# Designing a minibinder for an alginate export domain-containing protein

The target is an alginate export domain-containing protein from Polyangiaceae.

Target sequence: MARRFTFDPSHNVGLILFDQVLAWKTARSATIAERELFAASPEPGIRSLPSKGGVFGAAYVNPRIVVRPARWLDLKAGAVIAEATADVVDPHNPRAGGVLANYDGGDKRRRDLGVELDLGVDARIAMGRLVTIQLGTEAGVLFPGGAFDDAAGTELPDQYLLTLKLGVIH

Starting binder: DHKYLYVEITYLKLSPNVVLLTVEVRFNGKLAIRIDIEKVNGVVEITGVETKYYSLKEIAEIFEEYRPVFEIVDFLVRQLLQ

A model of the two together, with the target as the first chain:
């Protein structure tokens, strides 16, 4: 699945929360469970299954704005505010000390996934009649919610993303 | 008539100890290569490769040749992000 920033509701919801953080935590959870079950290290790639989030059900709003000041330039901004629709339980290692827990051993009943802010700039540059160059950059910040707090109540640090995009059409 | 090359590079700082880098290249909408790289507790490894054109061994060899460049870039980005 494509991981580029888009403001089309049929593609992705934001840049970080669903496509990166939840995907990474789910992949890590699977890796840990395999080690405990089979006493073997998984291949490094399994930890980076970044295309899917691990939260089973979320309610969110994703307000977005796209402004095109010129035919060659798009400016984009968006936000994601999200909450899990059920308790957040580590999918492959659901227990910490015999109690159901979230990805980091924390309180499964904390359902706030957090707030994400995203920005994007896309430019299209004609190089004569034969070539068009597409340039883009996206940046995002996620302020994680309590669903990611660990067993001690420590908050997950803010997440920062930067993407560079290049397209060449001939 | 229409030939389309697309390259996307994503840097994500998940925590002080975890950084992800993804490189994706597409030709005419089809995936040519995707490389996933993780730096966890100072250790940098390729954690995923999807391609029809190169073996994992070939990609690992290329990555090892350019590892110092990646570490310099990561250092500079960390200076900017604090």
């Amino acid at each position: 699945m494509a991981r580029r920033f888009t403001f089309d509701p049929s593609h992705n919801v934001g840049l970080i929360l669903f496509d990166q953080v939840l995907a990474w935590k789910t992949a890590r959870s699977a890796t840990i469970a395999e080690r405990e079950l089979f006493a073997a290290s998984p291949e490094p790639g399994i930890r980076s299954l970044p295309s899917k989030g691990g939260v089973f059900g979320a309610a969110y709003v994703n307000p977005r704005i796209v402004v095109r000041p010129a035919r060659w330039l798009d400016l984009k901004a968006g936000a994601v505010i999200a909450e899990a629709t059920a308790d957040v339980v580590d999918p492959h290692n659901p227990r910490a000390g015999g109690v159901l827990a979230n990805y980091d051993g924390g309180d499964k009943r904390r359902r706030d996934l957090g707030v994400e802010l995203d920005l994007g700039v896309d430019a299209r540059i004609a190089m004569g009649r034969l070539v068009t160059i597409q340039l883009g950059t996206e940046a995002g910040v996620l302020f994680p919610g309590g669903a990611f707090d660990d067993a001690a109540g420590t908050e997950l640090p803010d997440q920062y993303l930067l993407t560079l995009k290049l397209g060449v059409i001939h | 008539d229409h030939k389309y090359l697309y390259v996307e590079i994503t840097y994500l700082k998940l925590s002080p100890n975890v950084v992800l880098l993804t490189v994706e290249v597409r030709f005419n909408g089809k995936l040519a290569i995707r490389i996933d790289i993780e730096k966890v507790n100072g250790v940098v490894e390729i954690t995923g490769v999807e391609t029809k054109y190169y073996s994992l061994k070939e990609i690992a060899e290329i990555f090892e040749e350019y590892r110092p460049v990646f570490e310099i870039v990561d250092f500079l980005v960390r200076q900017l992000l604090q």

All structures and outcomes here are computed predictions about the binding interface, not measurements.

## The binder's first strand

Should I expect swapping lysine 3 to glutamate and leucine 14 to isoleucine to boost binding? Binder Lys3 shares a backbone hydrogen bond with target His170, while Leu14 rests against target Trp24 and Gln159, bonding to the latter through its backbone.

Yes, a boost is predicted, and this design becomes the parent, the basis for further swaps. Ile14 keeps leucine's contacts. Glu3 only grazes the target, but binder His2 and Tyr4 gain backbone bonds to target His170 and Val168. That rearranged pairing may explain the gain, though neither swap can be credited alone.

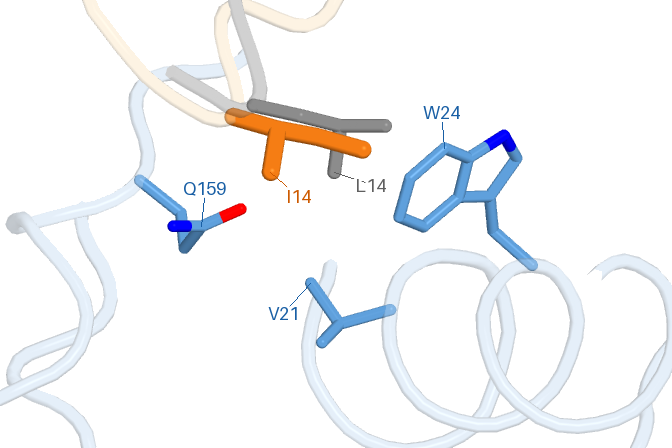
Leucine 14 to isoleucine, with the old side chain gray, the new one orange, and target Val21, Trp24 and Gln159 blue. Throughout, dashed lines are the polar contacts of just the one model drawn; a bond that most other predictions lack is treated as absent in the text.

Is a variant with histidine 2 to valine and glutamate 3 to phenylalanine worth synthesizing for tighter binding? The parent's His2 pairs with the backbone of target His170, and its Glu3 brushes target Val168 and Ile169.

No, it is predicted to bind worse. Phe3 takes over the bond to target His170 and leans on it, while Val2 hardly reaches it. Binder Tyr4 and Leu5 lose contacts with target Val168, which may outweigh what the new ring adds.

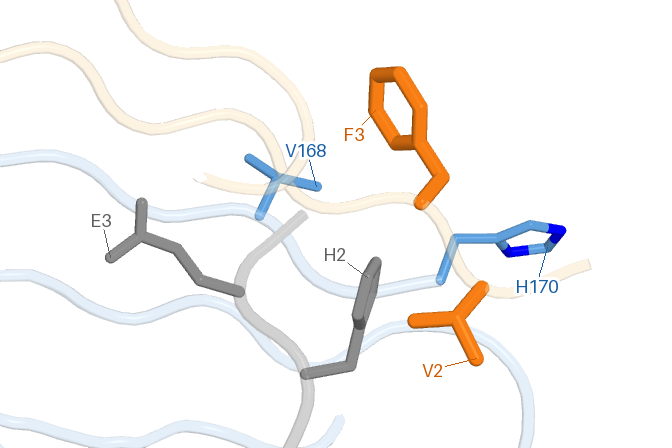
Histidine 2 to valine and glutamate 3 to phenylalanine by target Val168 and His170, with the old binder overlaid on the new pose.

What does glutamate 8 to tryptophan do to the interaction? Binder Glu8 lies midway along the first strand, against target Thr163.

It loosens the modelled interaction. Trp8 lies on target Lys165 instead, and the backbone bonds of binder His2 and Tyr4 give way to one from Glu3. The bulky ring may disturb how the strands align.

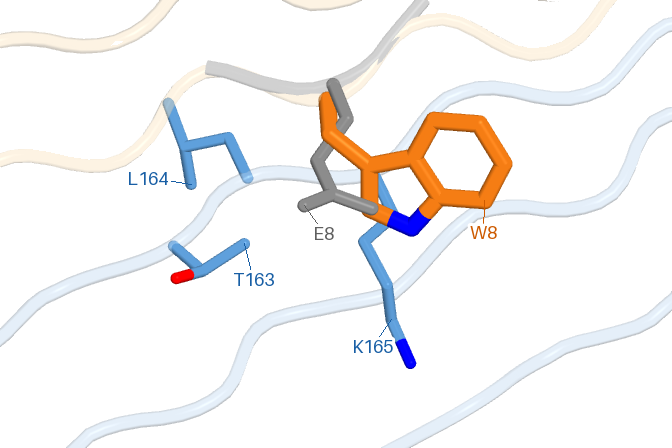
Glutamate 8 to tryptophan, with target Thr163, Leu164 and Lys165.

Should glutamate 8 to lysine be avoided? This round reverses the charge of the same binder residue beside target Thr163.

Not necessarily; it is predicted to be neutral, and the parent stays. Lys8 keeps the contact with target Thr163 and also reaches Lys165. A slender, flexible side chain seems to matter more here than the sign of its charge.

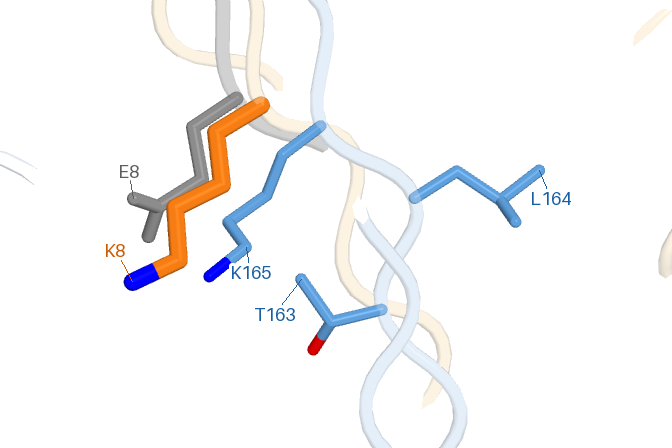
Glutamate 8 to lysine, with target Thr163, Leu164 and Lys165.

Is binding preserved, improved or reduced following tyrosine 6 to glutamine and leucine 56 to phenylalanine? Binder Tyr6 skims target Lys165, Leu166 and Gly167, while Leu56, in the binder's helix, has no lasting target contact.

Reduced, in the prediction. Gln6 remains a marginal contact and Phe56 finds no steady partner, yet the binder shifts and its His2 and Tyr4 lose their backbone bonds. The contacts do not reveal which swap is responsible.

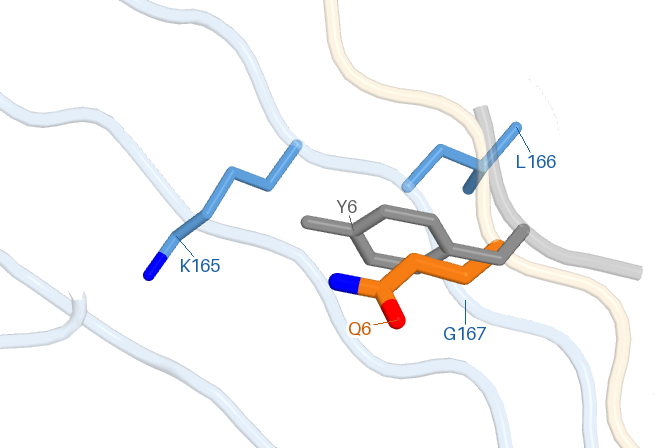
Tyrosine 6 to glutamine near target Lys165, Leu166 and Gly167.

## Around target Trp24 and Tyr160

Should I expect isoleucine 14 to valine and leucine 20 to histidine to boost binding? Both binder residues touch target Trp24, and Ile14 also holds target Gln159.

Yes, a boost is expected, and both swaps enter the parent. Val14 keeps its hold on target Gln159 but leaves Trp24, as do binder Val18 and Glu38. His20, on the binder's second strand, both touches that tryptophan and hydrogen-bonds to it. A polar ring may suit this spot, but the smaller residue at 14 could matter as much.

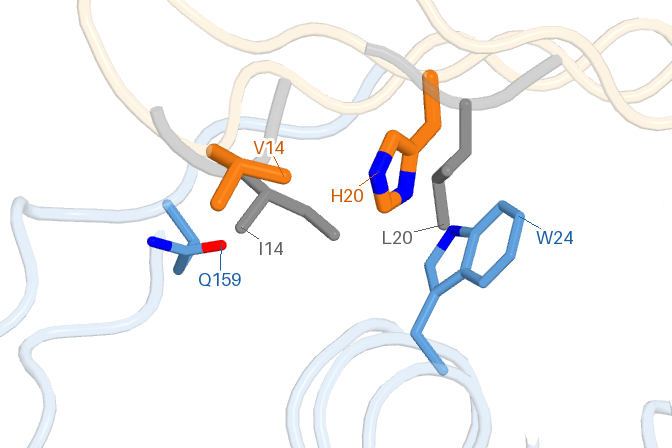
Isoleucine 14 to valine and leucine 20 to histidine, with target Trp24 and Gln159.

Is the leucine 81 to tyrosine variant worth making if my goal is tighter binding? Leu81, in the binder's helix, sits against target Tyr160.

No, its predicted binding is worse. Tyr81 still meets target Tyr160, and binder Val77 even gains a contact with target Leu162. The contacts do not explain the decline; perhaps the larger, more polar ring fits less comfortably.

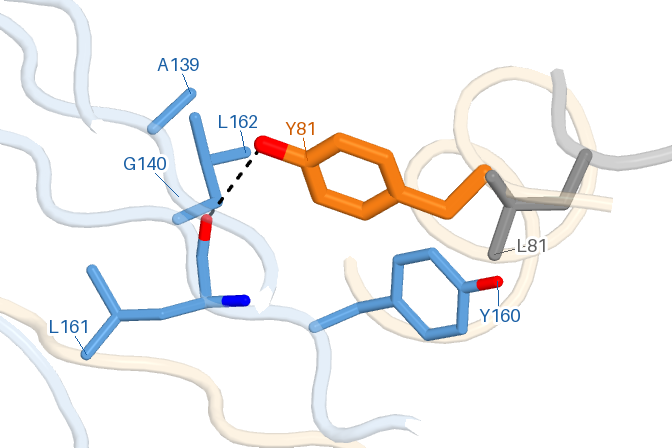
Leucine 81 to tyrosine near target Tyr160, Leu161 and Leu162.

## The paired strands and their neighbours

What does histidine 2 to phenylalanine do to the interaction? Binder His2, just ahead of the first strand, makes a backbone bond with target His170.

It is predicted to loosen it. Phe2 lies against that histidine without the bond, and binder Tyr4 and Leu5 lose contacts with target Val168. Any of these residues can offer a backbone bond, so histidine's side chain probably helps indirectly, by positioning the end of the chain.

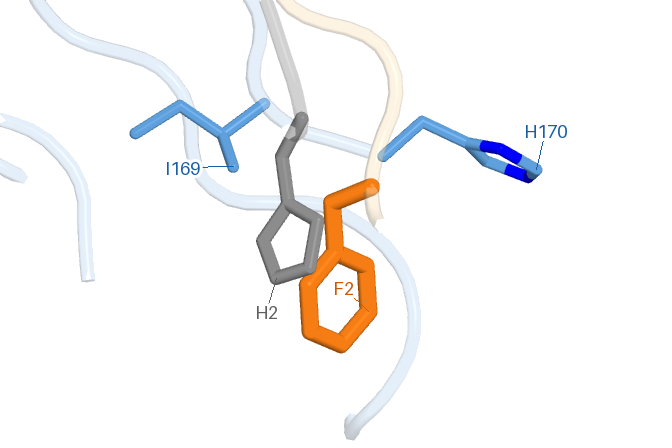
Histidine 2 to phenylalanine beside target Ile169 and His170.

Should tyrosine 4 to histidine with histidine 20 to leucine be avoided? Binder Tyr4 touches target Val168 and pairs with its backbone, while His20 hydrogen-bonds to target Trp24.

Yes, computed binding drops. The binder moves, its His4 settles against target Phe5 and Ile169, and its His2 loses the backbone bond. Leu20 touches target Trp24 but has no polar group to bond with it. Either site could account for the loss.

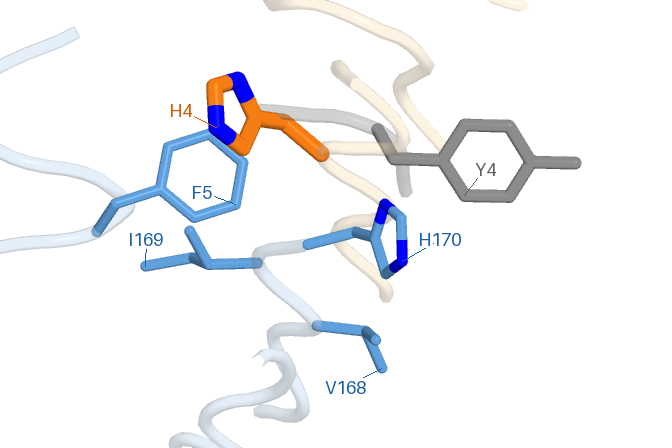
Tyrosine 4 to histidine near target Phe5, Val168 and Ile169, with the old binder overlaid on the new pose.

Is binding preserved, improved or reduced after tyrosine 6 to phenylalanine and threonine 10 to asparagine? Binder Tyr6 only brushes the target strand, whereas Thr10 rests on target Leu161 and hydrogen-bonds to target Thr163.

Reduced, as modelled. Phe6 stays peripheral, and Asn10 keeps the hydrogen bond but loses the leucine contact. Asparagine lacks threonine's methyl group and is less at home in a strand, making it a plausible cause, though this round does not separate the swaps.

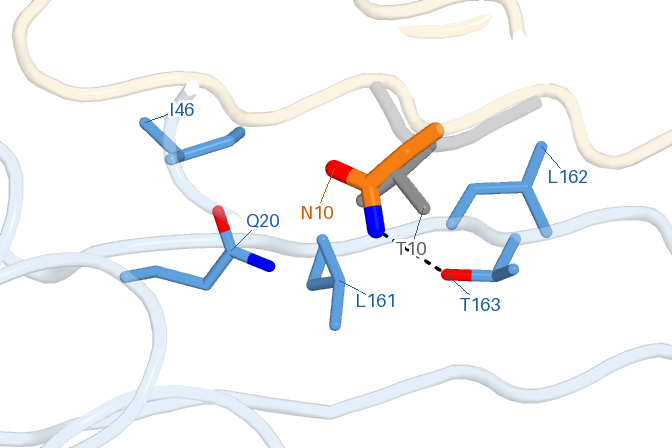
Threonine 10 to asparagine among target Gln20, Leu161 and Thr163.

Should I expect a boost from histidine 20 to valine and glutamate 24 to asparagine? On the binder's second strand, His20 bonds to target Trp24, and Glu24 has no regular partner on the target.

No, expect no change in predicted binding; the parent stays. Val20 touches target Trp24 without a hydrogen bond, and binder Glu38 gains a salt bridge to target Arg28. Either the histidine's bond is dispensable or the other changes make up for it.

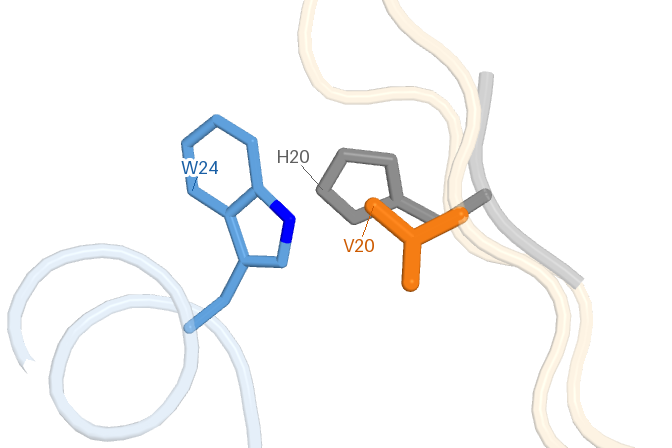
Histidine 20 to valine beside target Trp24.

Is a variant with tyrosine 4 to glutamine and leucine 5 to isoleucine worth synthesizing? Both binder residues lie against target Val168 and bond to its backbone.

No, it is expected to bind worse. Gln4 moves to target Ile169, and Ile5 keeps only the backbone bond. As with histidine at position 4, losing tyrosine's broad ring may be costly, but neither round tests that alone.

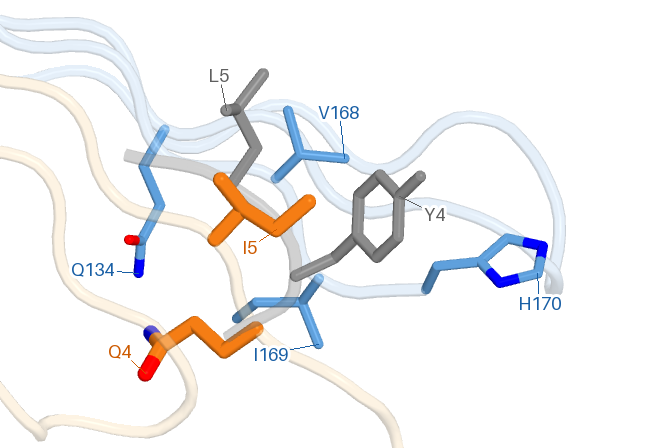
Tyrosine 4 to glutamine and leucine 5 to isoleucine, with target Gln134, Val168, Ile169 and His170.

## The wider sheet and the helix

What does aspartate 36 to serine do to the interaction? Asp36, on the binder's third strand, makes glancing contact with target Arg47.

It tightens the predicted interaction, and Ser36 joins the parent. The serine has no steady target contact, but the binder repositions. Its Glu3 now bonds to target His170 through both backbone and side chain, and its Tyr4 meets target Ile169, while the backbone bonds of binder His2 and Tyr4 go. The benefit seems indirect. Similar pairing appears in losing rounds, so that alone cannot explain it.

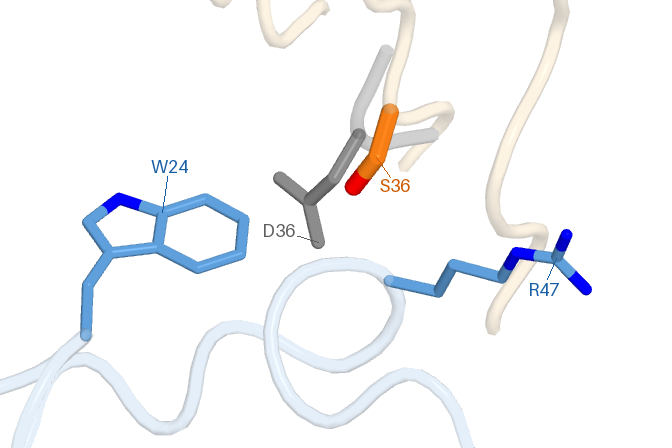
Aspartate 36 to serine, with target Trp24 and Arg47.

Should glutamate 3 to aspartate with leucine 76 to tyrosine be avoided? Binder Glu3 touches and bonds to target His170, and Leu76 reaches from the binder's helix to target Leu164.

Not necessarily; the pair is computed to be neutral and is not carried forward. The shorter Asp3 keeps only the backbone bond, Tyr76 still meets target Leu164, and binder Tyr66 settles against target His170. Small losses and gains may cancel.

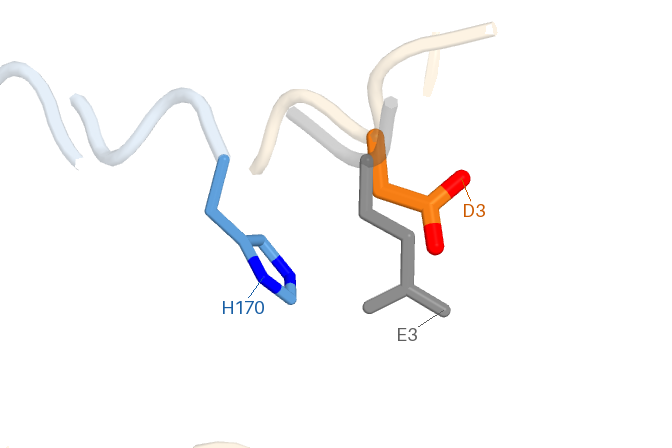
Glutamate 3 to aspartate beside target His170.

Is binding preserved, improved or reduced following tyrosine 6 to proline and threonine 10 to glutamine? In this parent, Tyr6 lies along target Lys165 and Thr10 against target Leu161.

Preserved, by prediction, so the parent stands. Pro6 scarcely reaches the target, while Gln10 hydrogen-bonds to target Gln20 and touches target Thr163. Proline usually disrupts strands, so either this position is forgiving or glutamine's longer reach compensates.

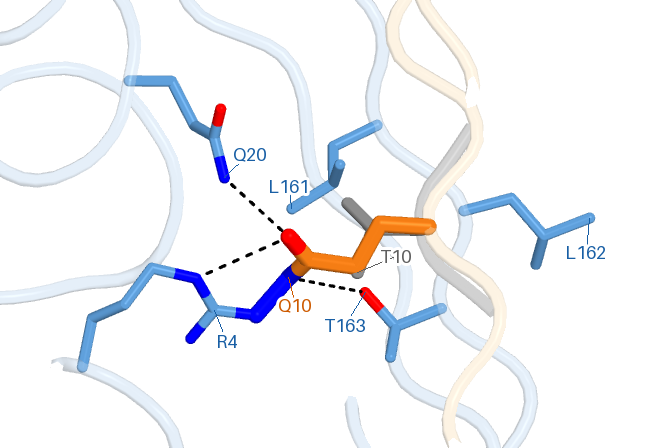
Threonine 10 to glutamine among target Gln20, Leu161 and Thr163.

Should I expect tyrosine 6 to phenylalanine alone to boost binding? It removes the hydroxyl from the binder ring resting on target Lys165.

No, modelled binding is unchanged, and the parent is kept. Phe6 holds the same contact, so the hydroxyl seems unnecessary. Binder Glu8 also reaches that lysine, though it nears the like charge of target Glu138. The result points toward Asn10 as the cause of the earlier paired loss, albeit in a different parent.

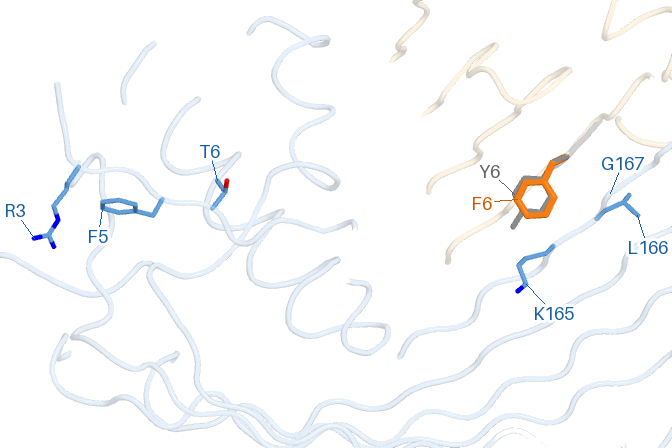
Tyrosine 6 to phenylalanine near target Phe5, Lys165 and Gly167.

Is a variant with valine 7 to tyrosine and glutamate 24 to tyrosine worth making for tighter binding? Binder Val7 pairs with the backbone of target Leu166, and binder Glu24 has no consistent target contact.

Probably not; predicted binding looks unchanged, and neither swap is kept. Tyr7 retains the backbone bond, and Tyr24 finds no steady partner. Binder Tyr4 regains its bond to target Val168 as Glu3 loses its bonds to target His170. Position 7 appears to contribute mainly through its backbone.

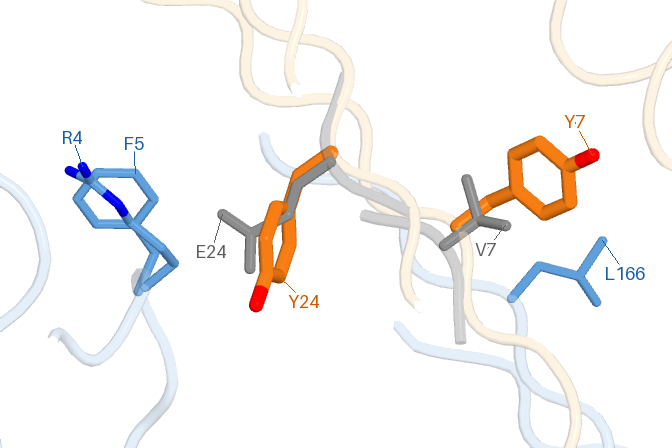
Valine 7 to tyrosine and glutamate 24 to tyrosine, with target Arg4, Phe5 and Leu166.

What do leucine 76 to lysine and leucine 80 to proline do to the interaction? In the binder's helix, Leu76 presses on target Leu164, and Leu80 grazes target Leu162 and Leu164.

They loosen it in the prediction. The binder shifts, its Lys76 turns to target Met127, its Pro80 has no stable contact, and its Glu3 and Tyr66 each lose a hydrogen bond to target His170. A charge suits this greasy patch poorly and proline tends to break helices, so either could be responsible.

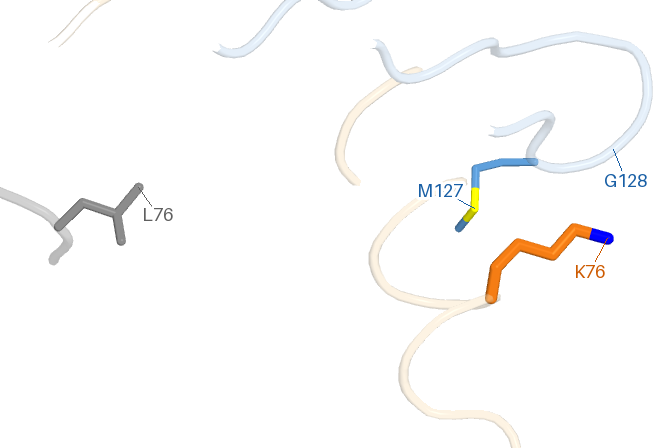
Leucine 76 to lysine by target Met127 and Gly128, with the old binder overlaid on the new pose.

## The whole interface

The best design comes from the aspartate 36 to serine round, and it is predicted to bind far better than the start, with a confidently modelled interface. It also carries lysine 3 to glutamate, leucine 14 to valine (by way of isoleucine) and leucine 20 to histidine.

Its sequence: DHEYLYVEITYLKVSPNVVHLTVEVRFNGKLAIRISIEKVNGVVEITGVETKYYSLKEIAEIFEEYRPVFEIVDFLVRQLLQ

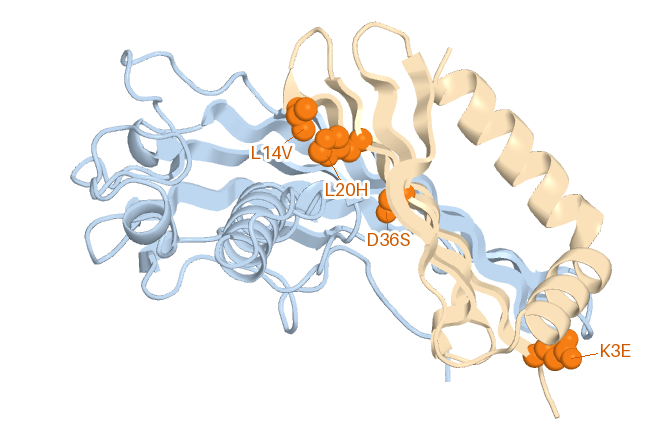
The final complex, with the target pale blue, the binder pale orange, and side chains that differ from the start as orange spheres.

What does this target want from a binder? The predictions favor a strand that extends the target's sheet, with binder positions 3, 5, 7, 9, 11 and 13 bonding to the backbones of target His170, Val168, Leu166, Leu164, Leu162 and Tyr160. Along this stretch of the binder they favor histidine at 2, an acidic residue at 3, tyrosine at 4, a flexible side chain of either charge at 8, and threonine or glutamine at 10. Positions 6 and 7 look more tolerant.

They also favor valine at 14 against target Gln159, histidine or perhaps valine at 20 against target Trp24, and serine over aspartate at 36. In the helix, binder Tyr66, Val69 and Leu76 cover target Val168, Leu166 and Leu164, a row that appears to want largely nonpolar partners.

The clearest swaps to avoid, each predicted to weaken binding alone, are phenylalanine at 2, tryptophan at 8 and tyrosine at 81. Replacing binder Tyr4, placing asparagine at 10, and combining lysine at 76 with proline at 80 also look unfavorable. Those warnings, like the preferences at 3, 10, 14 and 20, rest on paired swaps and are less certain.